# Computed sequence variants of a nanobody against a Blautia HPr family phosphocarrier protein

## The target and its site

The target is an HPr family phosphocarrier protein from Blautia, and the sequence shown may be one domain of it. HPr proteins relay phosphate groups in the bacterial system that imports sugars. All structures and binding outcomes described here are computer predictions, not laboratory measurements.

Target sequence: DRATRGIGNPTKFVIEPNIIVYTEKRGEKTMTVRKVQFESMDEVNRFLDVTEHFPFAVDLKRGSRTVNGKSILGVVSIGLGREMDFCAHVPELAPEITSSLGFCMR

The site is mostly helical. Target residues M41, V44, L48, I72, L73 and V76 offer greasy surface, while D42, D49 and E52 supply negative charge. N45 and R46 add polar character, and K70 and S71 sit in a loop.

The binder is a nanobody, a single antibody domain with three variable loops (CDR1, CDR2 and CDR3). Residues are counted straight along each chain, not by an antibody numbering scheme.

Starting binder sequence: QVQLVESGGGLVQAGGSLRLSCAASGSVLSLNIVGWYRQAPGKQRELVAAIRRSGTTDYADSVKGRFTLSRDNAKNTVYLQMNSLKPEDTAVYYCNVIGLDYYWGQGTQVTVSS

In the starting model, CDR2 does most of the work. Binder R52 pairs with target D49 and E52, T56 hydrogen-bonds to E52, and D58 reaches S71, I72 and L73. Framework residue L47 packs against L73, A50 against I72, and CDR3 residue I98 against V76.

## CDR2 across the helices and the K70–S71 loop

The first candidate carries R52K and D58F, both in CDR2. Binder R52 forms salt bridges with target D49 and E52, hydrogen-bonds to N45, and packs on L48, D49 and I72. D58 hydrogen-bonds to S71 and to the backbone of I72 and L73, packing on the latter two. Incorporating R52K and D58F will, by prediction, greatly reduce affinity, so the starting design remains the best so far. The model finds no reliable placement for either new side chain. Lysine keeps the positive charge, but phenylalanine cannot replace the hydrogen bonds of D58, which may be part of the loss.

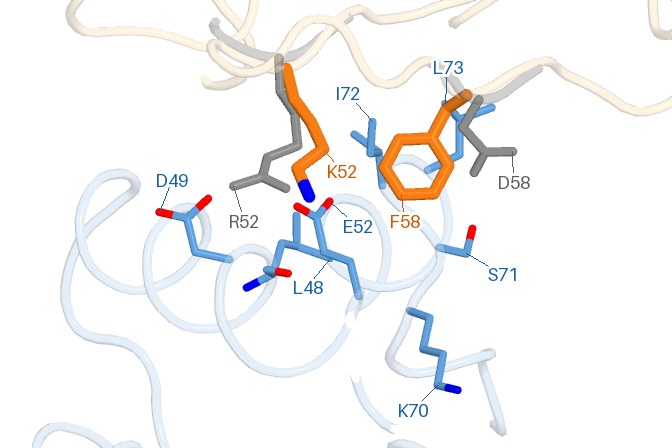
Binder edits R52K and D58F laid onto the earlier pose, with old side chains gray, new ones orange, and target residues L48, D49, E52, K70, S71, I72 and L73 blue. Each close-up shows one of several predicted models, with close polar atoms joined by dashes; the text follows the consensus of the predictions, so the two can differ.

The next candidate pairs T56A with D58P. In the starting design, binder T56 hydrogen-bonds to target E52, and D58 holds S71, I72 and L73 as before. Basically, T56A with D58P pushes predicted binding sharply downward, and the starting design is kept. Neither new residue has a dependable modelled position. Alanine and proline side chains cannot hydrogen-bond, so the polar links at both positions are probably forfeited.

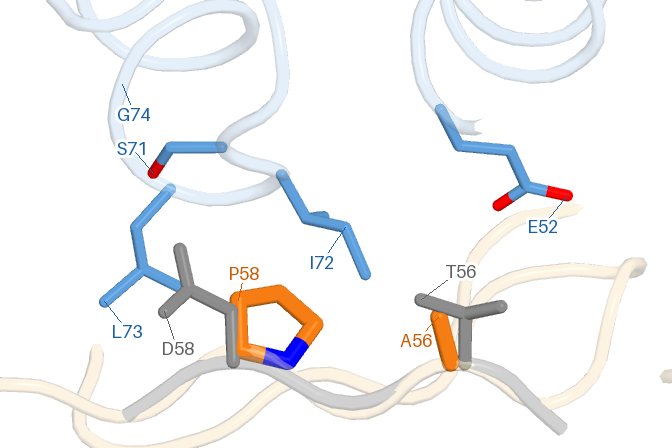
Binder edits T56A and D58P laid onto the earlier pose, near target residues E52, S71, I72, L73 and G74.

The third candidate combines D58Q with Y59L. Binder D58 has the contacts already described, while its neighbor Y59 only grazes target L73. Applied to this binder, D58Q with Y59L is predicted to be detrimental to binding the target, and the starting design stands. The model cannot place Q58 or L59 with confidence. Glutamine remains polar but lacks aspartate's negative charge and is longer, which may suit this spot less well; the two edits cannot be separated.

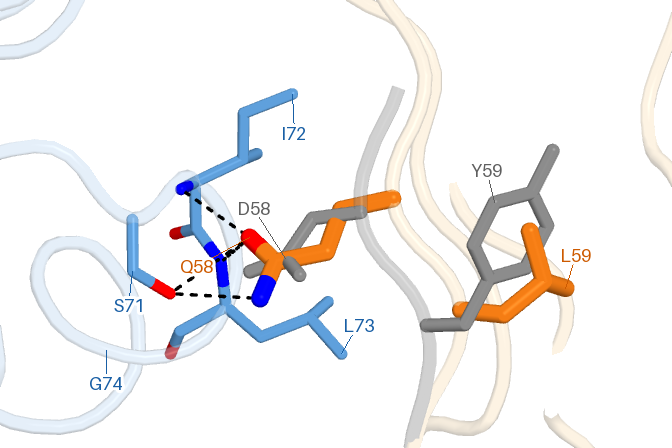
Binder edits D58Q and Y59L near target residues S71, I72, L73 and G74.

A fourth candidate joins N32F in CDR1 to Y59I in CDR2. Both old residues sit at the margin: binder N32 lightly meets target N45, and Y59 lightly meets L73. If you make N32F and Y59I in this binder, predicted binding to the target goes down by a large margin, and the starting design is retained. No trustworthy pose emerges for F32 or I59. Such slight original contacts do not explain so large a drop.

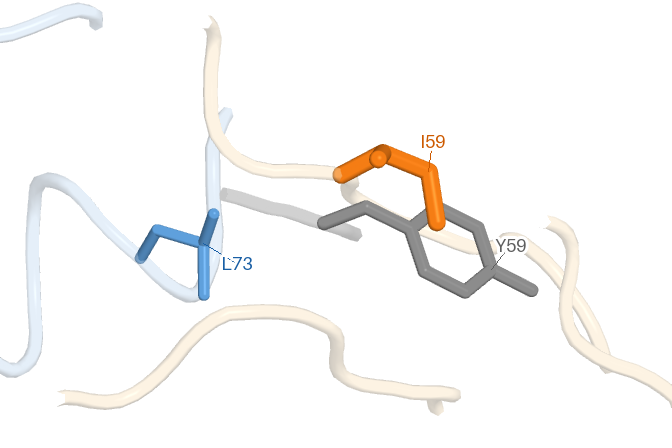
Binder edit Y59I beside target residue L73.

The next candidate returns to CDR2 with R52L and T56R. Here binder R52 gives up its salt bridges to target D49 and E52 and its hydrogen bonds to N45, and T56 its hydrogen bond to E52. Incorporating R52L and T56R will, by prediction, boost affinity by a large margin. Both edits are carried forward in the best design so far.

The new L52 packs on target L48 and I72. R56 forms a salt bridge with E52, hydrogen-bonds to the backbone of L48 and K70, and packs on E52 and I72. Elsewhere, binder R53 gains a salt bridge with D42, and I98 packs on M41. A plausible reading is that a greasy residue suits L48 and I72 while the arginine at 56 answers the charge of E52, though the pair was tested only together.

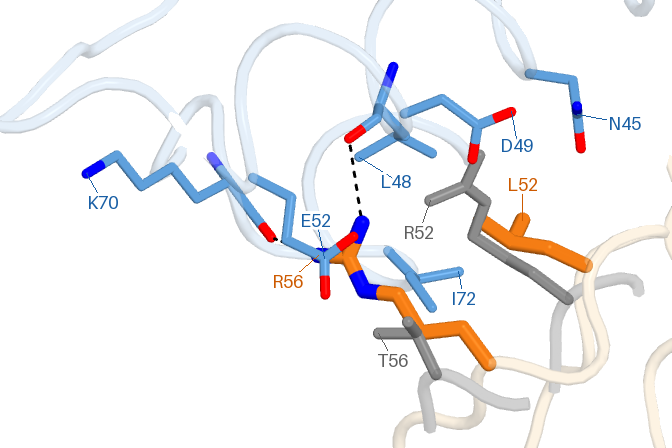
Binder edits R52L and T56R near target residues N45, L48, D49, E52, K70 and I72.

## CDR1 beside the helical surface

This candidate makes V28I and I33M, both in CDR1. Binder V28 has no steady contact with the target, while I33 packs on target N45 and V76. Basically, V28I with I33M pushes predicted binding upward, and both edits join the best design so far. I28 still has no steady contact. M33 packs on M41, V44 and N45, and L52 now also packs on N45, although I98 loses M41. Methionine's longer, flexible side chain may cover this greasy patch better, but V28I has not been tested apart from it.

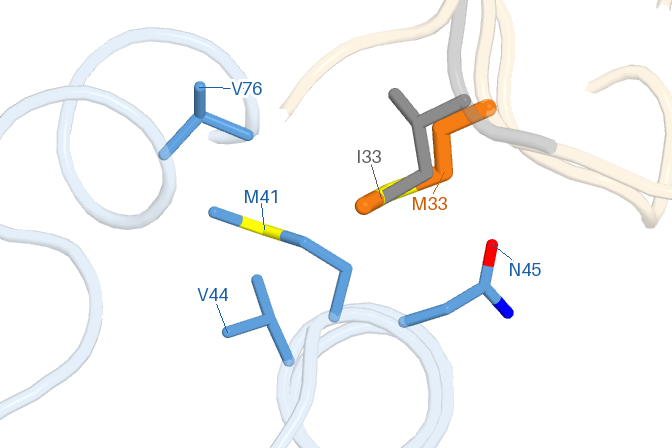
Binder edit I33M near target residues M41, V44, N45 and V76.

## CDR2 and its neighbors on the target

The next candidate tries A50F and R56Y. Binder A50 is small and only brushes target I72 and L73, whereas R56 has its salt bridge with E52 and hydrogen bonds to the backbone of L48 and K70. Applied to this binder, A50F with R56Y is predicted to be strongly detrimental to binding the target, and the best design so far is unchanged. Neither aromatic residue is placed reliably. Tyrosine has no positive charge to offer E52, and the bulk of F50 may also be hard to fit.

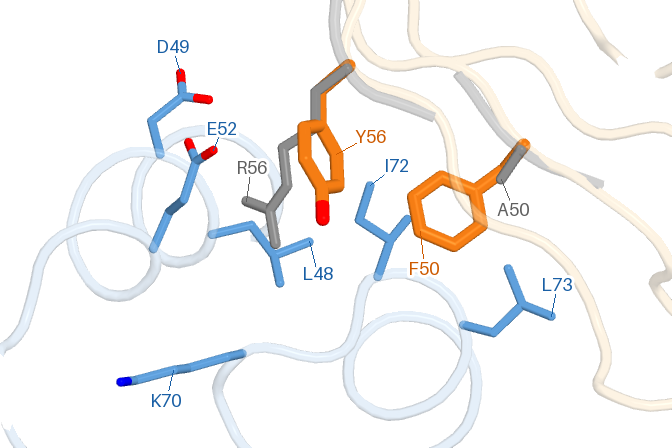
Binder edits A50F and R56Y laid onto the earlier pose, near target residues L48, D49, E52, K70, I72 and L73.

Another candidate carries R53F and Y59L. Binder R53 forms a salt bridge with target D42, packs on N45 and hydrogen-bonds to it through its own backbone; Y59 just reaches L73. If you make R53F and Y59L in this binder, predicted binding to the target goes down heavily, so neither edit is kept. F53 packs on D42 and N45, L59 still only grazes L73, and M33 gains contact with V76. Phenylalanine fills space but cannot answer the charge of D42, a likely contributor.

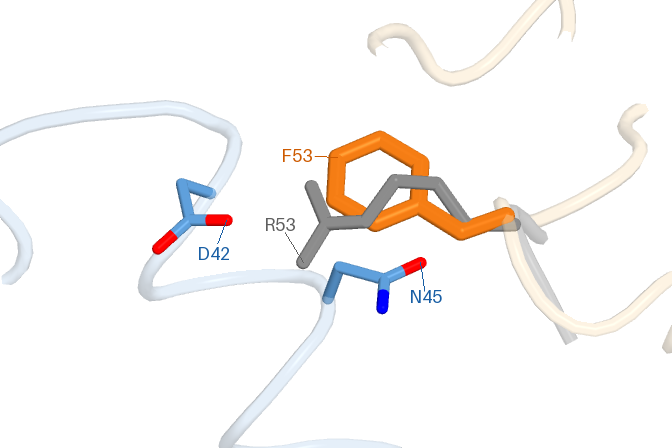
Binder edit R53F near target residues D42 and N45.

The following candidate pairs L52D with D58H. Binder L52 packs on target N45, L48 and I72; D58 hydrogen-bonds to the backbone of I72 and L73 and packs on both. Incorporating L52D and D58H will, by prediction, greatly reduce affinity, and the best design so far stays in place. Neither replacement has a credible modelled pose. Aspartate is a poor match for the greasy L48 and I72, and it adds negative charge near the target's acidic residues.

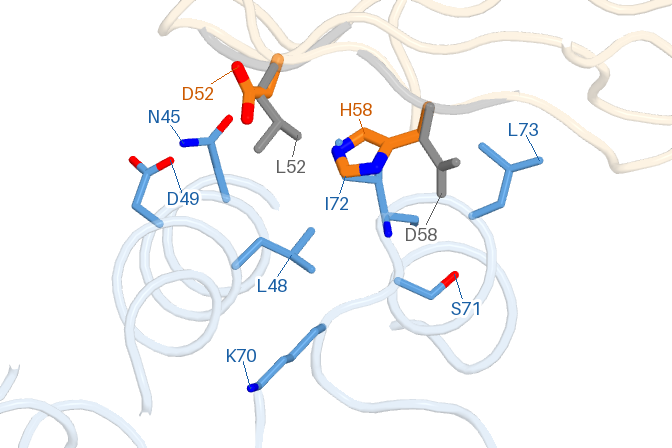
Binder edits L52D and D58H laid onto the earlier pose, near target residues N45, L48, D49, K70, S71, I72 and L73.

Next come L52F and R53H. Binder L52 sits against target N45, L48 and I72, and R53 pairs with D42 while also engaging N45. Basically, L52F with R53H pushes predicted binding far downward, leaving the best design so far as it was. The model is unsure where F52 and H53 go. Phenylalanine is greasy but bulkier than leucine, and histidine is a weaker source of positive charge than arginine; either change could contribute.

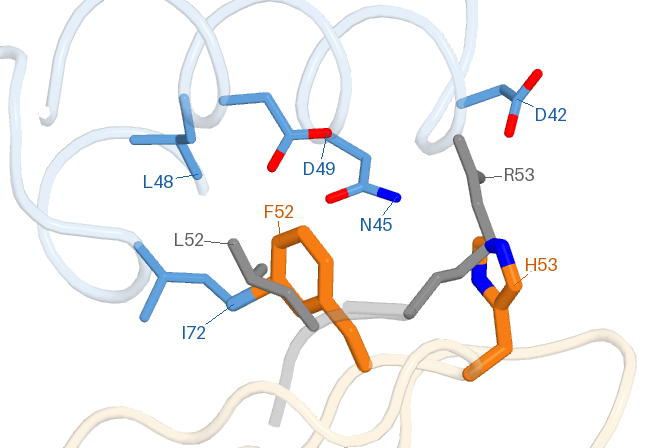
Binder edits L52F and R53H near target residues D42, N45, L48, D49 and I72.

## CDR3 and the edge of CDR2

This candidate makes D58L in CDR2 and G99D in CDR3. Binder D58 holds the backbone of target I72 and L73, and G99 lightly meets M41. Applied to this binder, D58L with G99D is predicted to be severely detrimental to binding the target, and both edits are dropped. Neither new residue settles into a convincing position. Leucine could still offer greasy contact but cannot hydrogen-bond as D58 does, which may account for some of the damage.

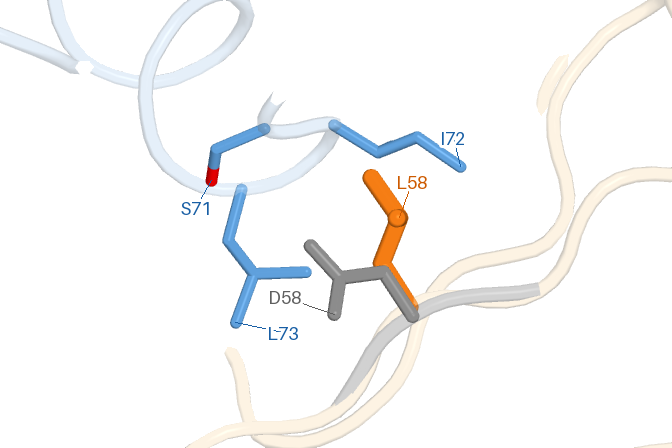
Binder edit D58L laid onto the earlier pose, near target residues S71, I72 and L73.

Another candidate changes D101S and Y102G, also in CDR3. Neither binder D101 nor Y102 has a steady contact with the target. If you make D101S and Y102G in this binder, predicted binding to the target goes down, and the best design so far remains. S101 and G102 make no steady contact either, so the interface does not explain the decline. Glycine is more flexible than tyrosine, and a looser loop is one possibility.

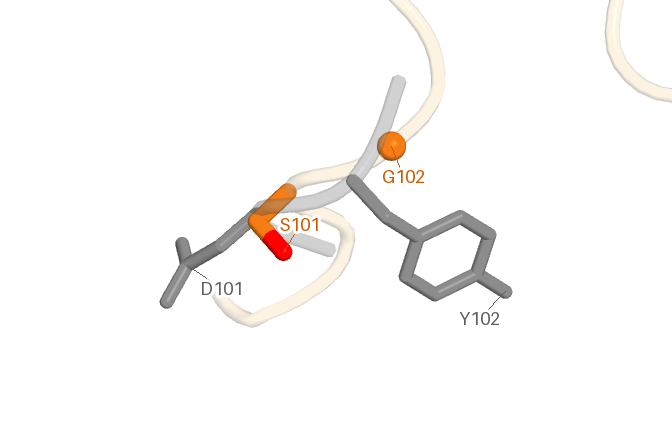
Binder edits D101S and Y102G, with no target residue close enough to be drawn.

## The middle of CDR2

The next candidate combines L52A with R56Y. Binder L52 packs on target N45, L48 and I72, and R56 bridges to E52 and holds the backbone of L48 and K70. Incorporating L52A and R56Y will, by prediction, cut affinity sharply, so neither is adopted.

A52 merely grazes I72. Y56 packs on I72 and keeps a hydrogen bond to the backbone of K70, but loses the salt bridge with E52. Binder R53 gains a salt bridge with D49 but loses its backbone hydrogen bond to N45; M33 leaves M41 and V44 for I72, which A50 also meets. The small alanine and uncharged tyrosine probably leave gaps the new contacts do not fill.

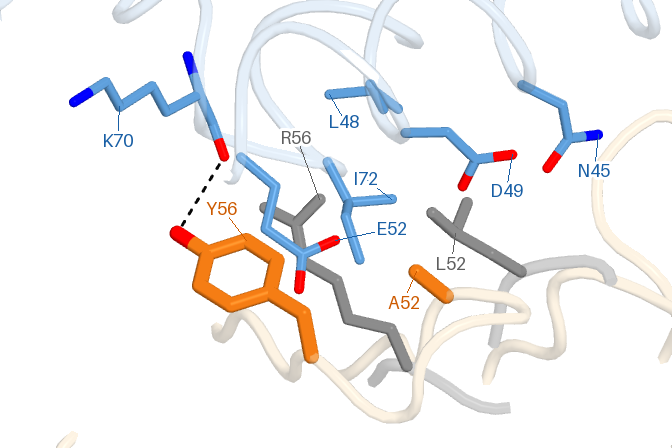
Binder edits L52A and R56Y near target residues N45, L48, D49, E52, K70 and I72.

A further candidate makes L52I and D58A. The old binder residues are again L52, against target N45, L48 and I72, and D58, bound to the backbone of I72 and L73. Basically, L52I with D58A pushes predicted binding steeply downward, and the best design so far is retained. Neither I52 nor A58 is confidently positioned. Isoleucine is close to leucine in size and greasiness, while alanine removes the charge and hydrogen bonding of D58, so the second edit may matter more.

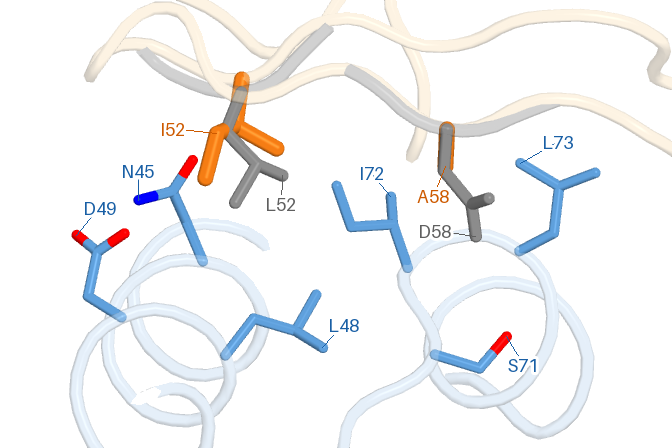
Binder edits L52I and D58A laid onto the earlier pose, near target residues N45, L48, D49, S71, I72 and L73.

## Loop positions away from the contact

This candidate carries L31E in CDR1 and L100N in CDR3. Neither binder leucine has a steady target contact. Applied to this binder, L31E with L100N is predicted to be beneficial for binding the target, and both edits enter the best design so far. E31 and N100 do not touch the target steadily either, so direct contacts leave the gain unexplained. Both edits replace a greasy side chain with a polar one, which may suit exposed loops.

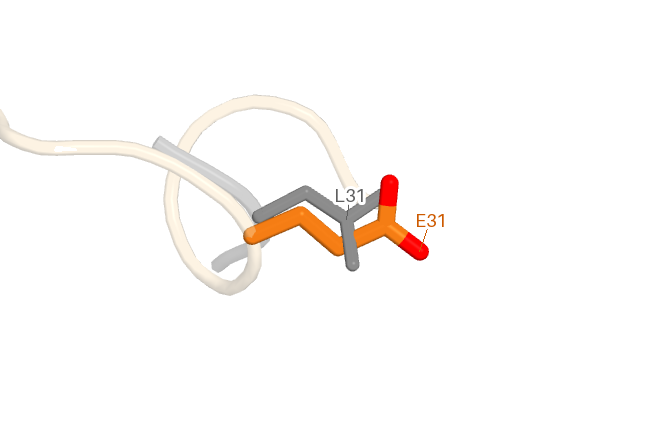
Binder edit L31E, with no target residue close enough to be drawn.

## The charged positions of CDR2

The next candidate tests R53N and R56L. Binder R53 pairs with target D42 and engages N45, while R56 pairs with E52 and hydrogen-bonds to the backbone of L48 and K70. If you make R53N and R56L in this binder, predicted binding to the target goes down, and the best design so far is kept. N53 packs only on N45, and L56 only on E52 and I72. A50 gains I72 and S54 a hydrogen bond to D49, but both arginine salt bridges are gone, a likely cost at this acidic site.

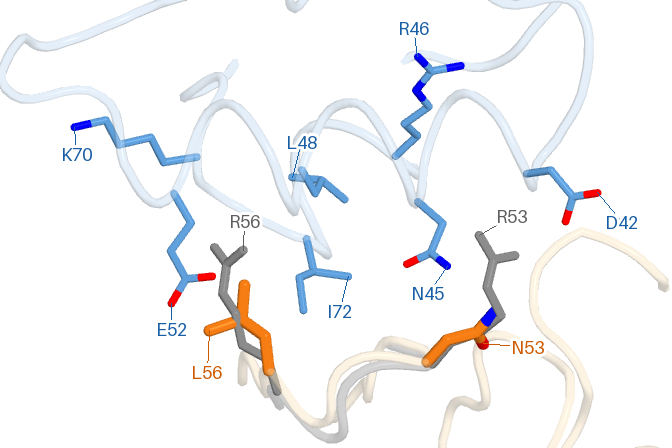
Binder edits R53N and R56L near target residues D42, N45, R46, L48, E52, K70 and I72.

The overall best design is therefore the one carrying V28I, L31E, I33M, R52L, T56R and L100N, predicted to be far better than the start.

Final binder sequence: QVQLVESGGGLVQAGGSLRLSCAASGSILSENMVGWYRQAPGKQRELVAAILRSGRTDYADSVKGRFTLSRDNAKNTVYLQMNSLKPEDTAVYYCNVIGNDYYWGQGTQVTVSS

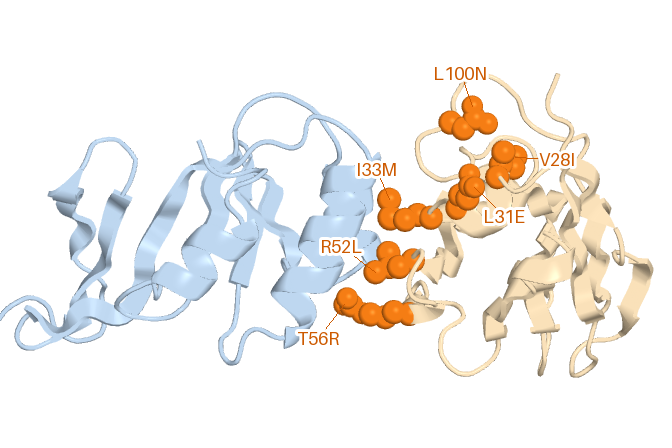
The whole final complex, with the target pale blue, the binder pale orange, and side chains that differ from the start shown as orange spheres.

## What this target wants from a binder

The predictions favor a greasy center flanked by charge. Leucine at binder position 52 covers target N45, L48 and I72; aspartate, phenylalanine, alanine and isoleucine there all came with losses. Methionine at 33 suits the patch of M41, V44, N45 and V76. L47 against L73 and I98 against V76 complete the greasy contact, though neither was varied.

Around that center, the predictions favor arginine at 53 to meet D42 and at 56 to meet E52. Uncharged replacements at either position accompanied losses, as did histidine at 53. Aspartate at 58 also looks worth keeping for its hydrogen bonds to S71 and the backbone of I72 and L73: phenylalanine, proline, glutamine, histidine, leucine and alanine all fared worse in its place.

The predictions advise against bulk at position 50 and changes at Y59, but on thinner evidence. Every candidate changed two residues at once, so these lessons rest on recurring patterns, not isolated effects. Positions away from the contact can matter too, as the edits at 31 and 100 and at 101 and 102 suggest, for reasons the modelled interface does not show.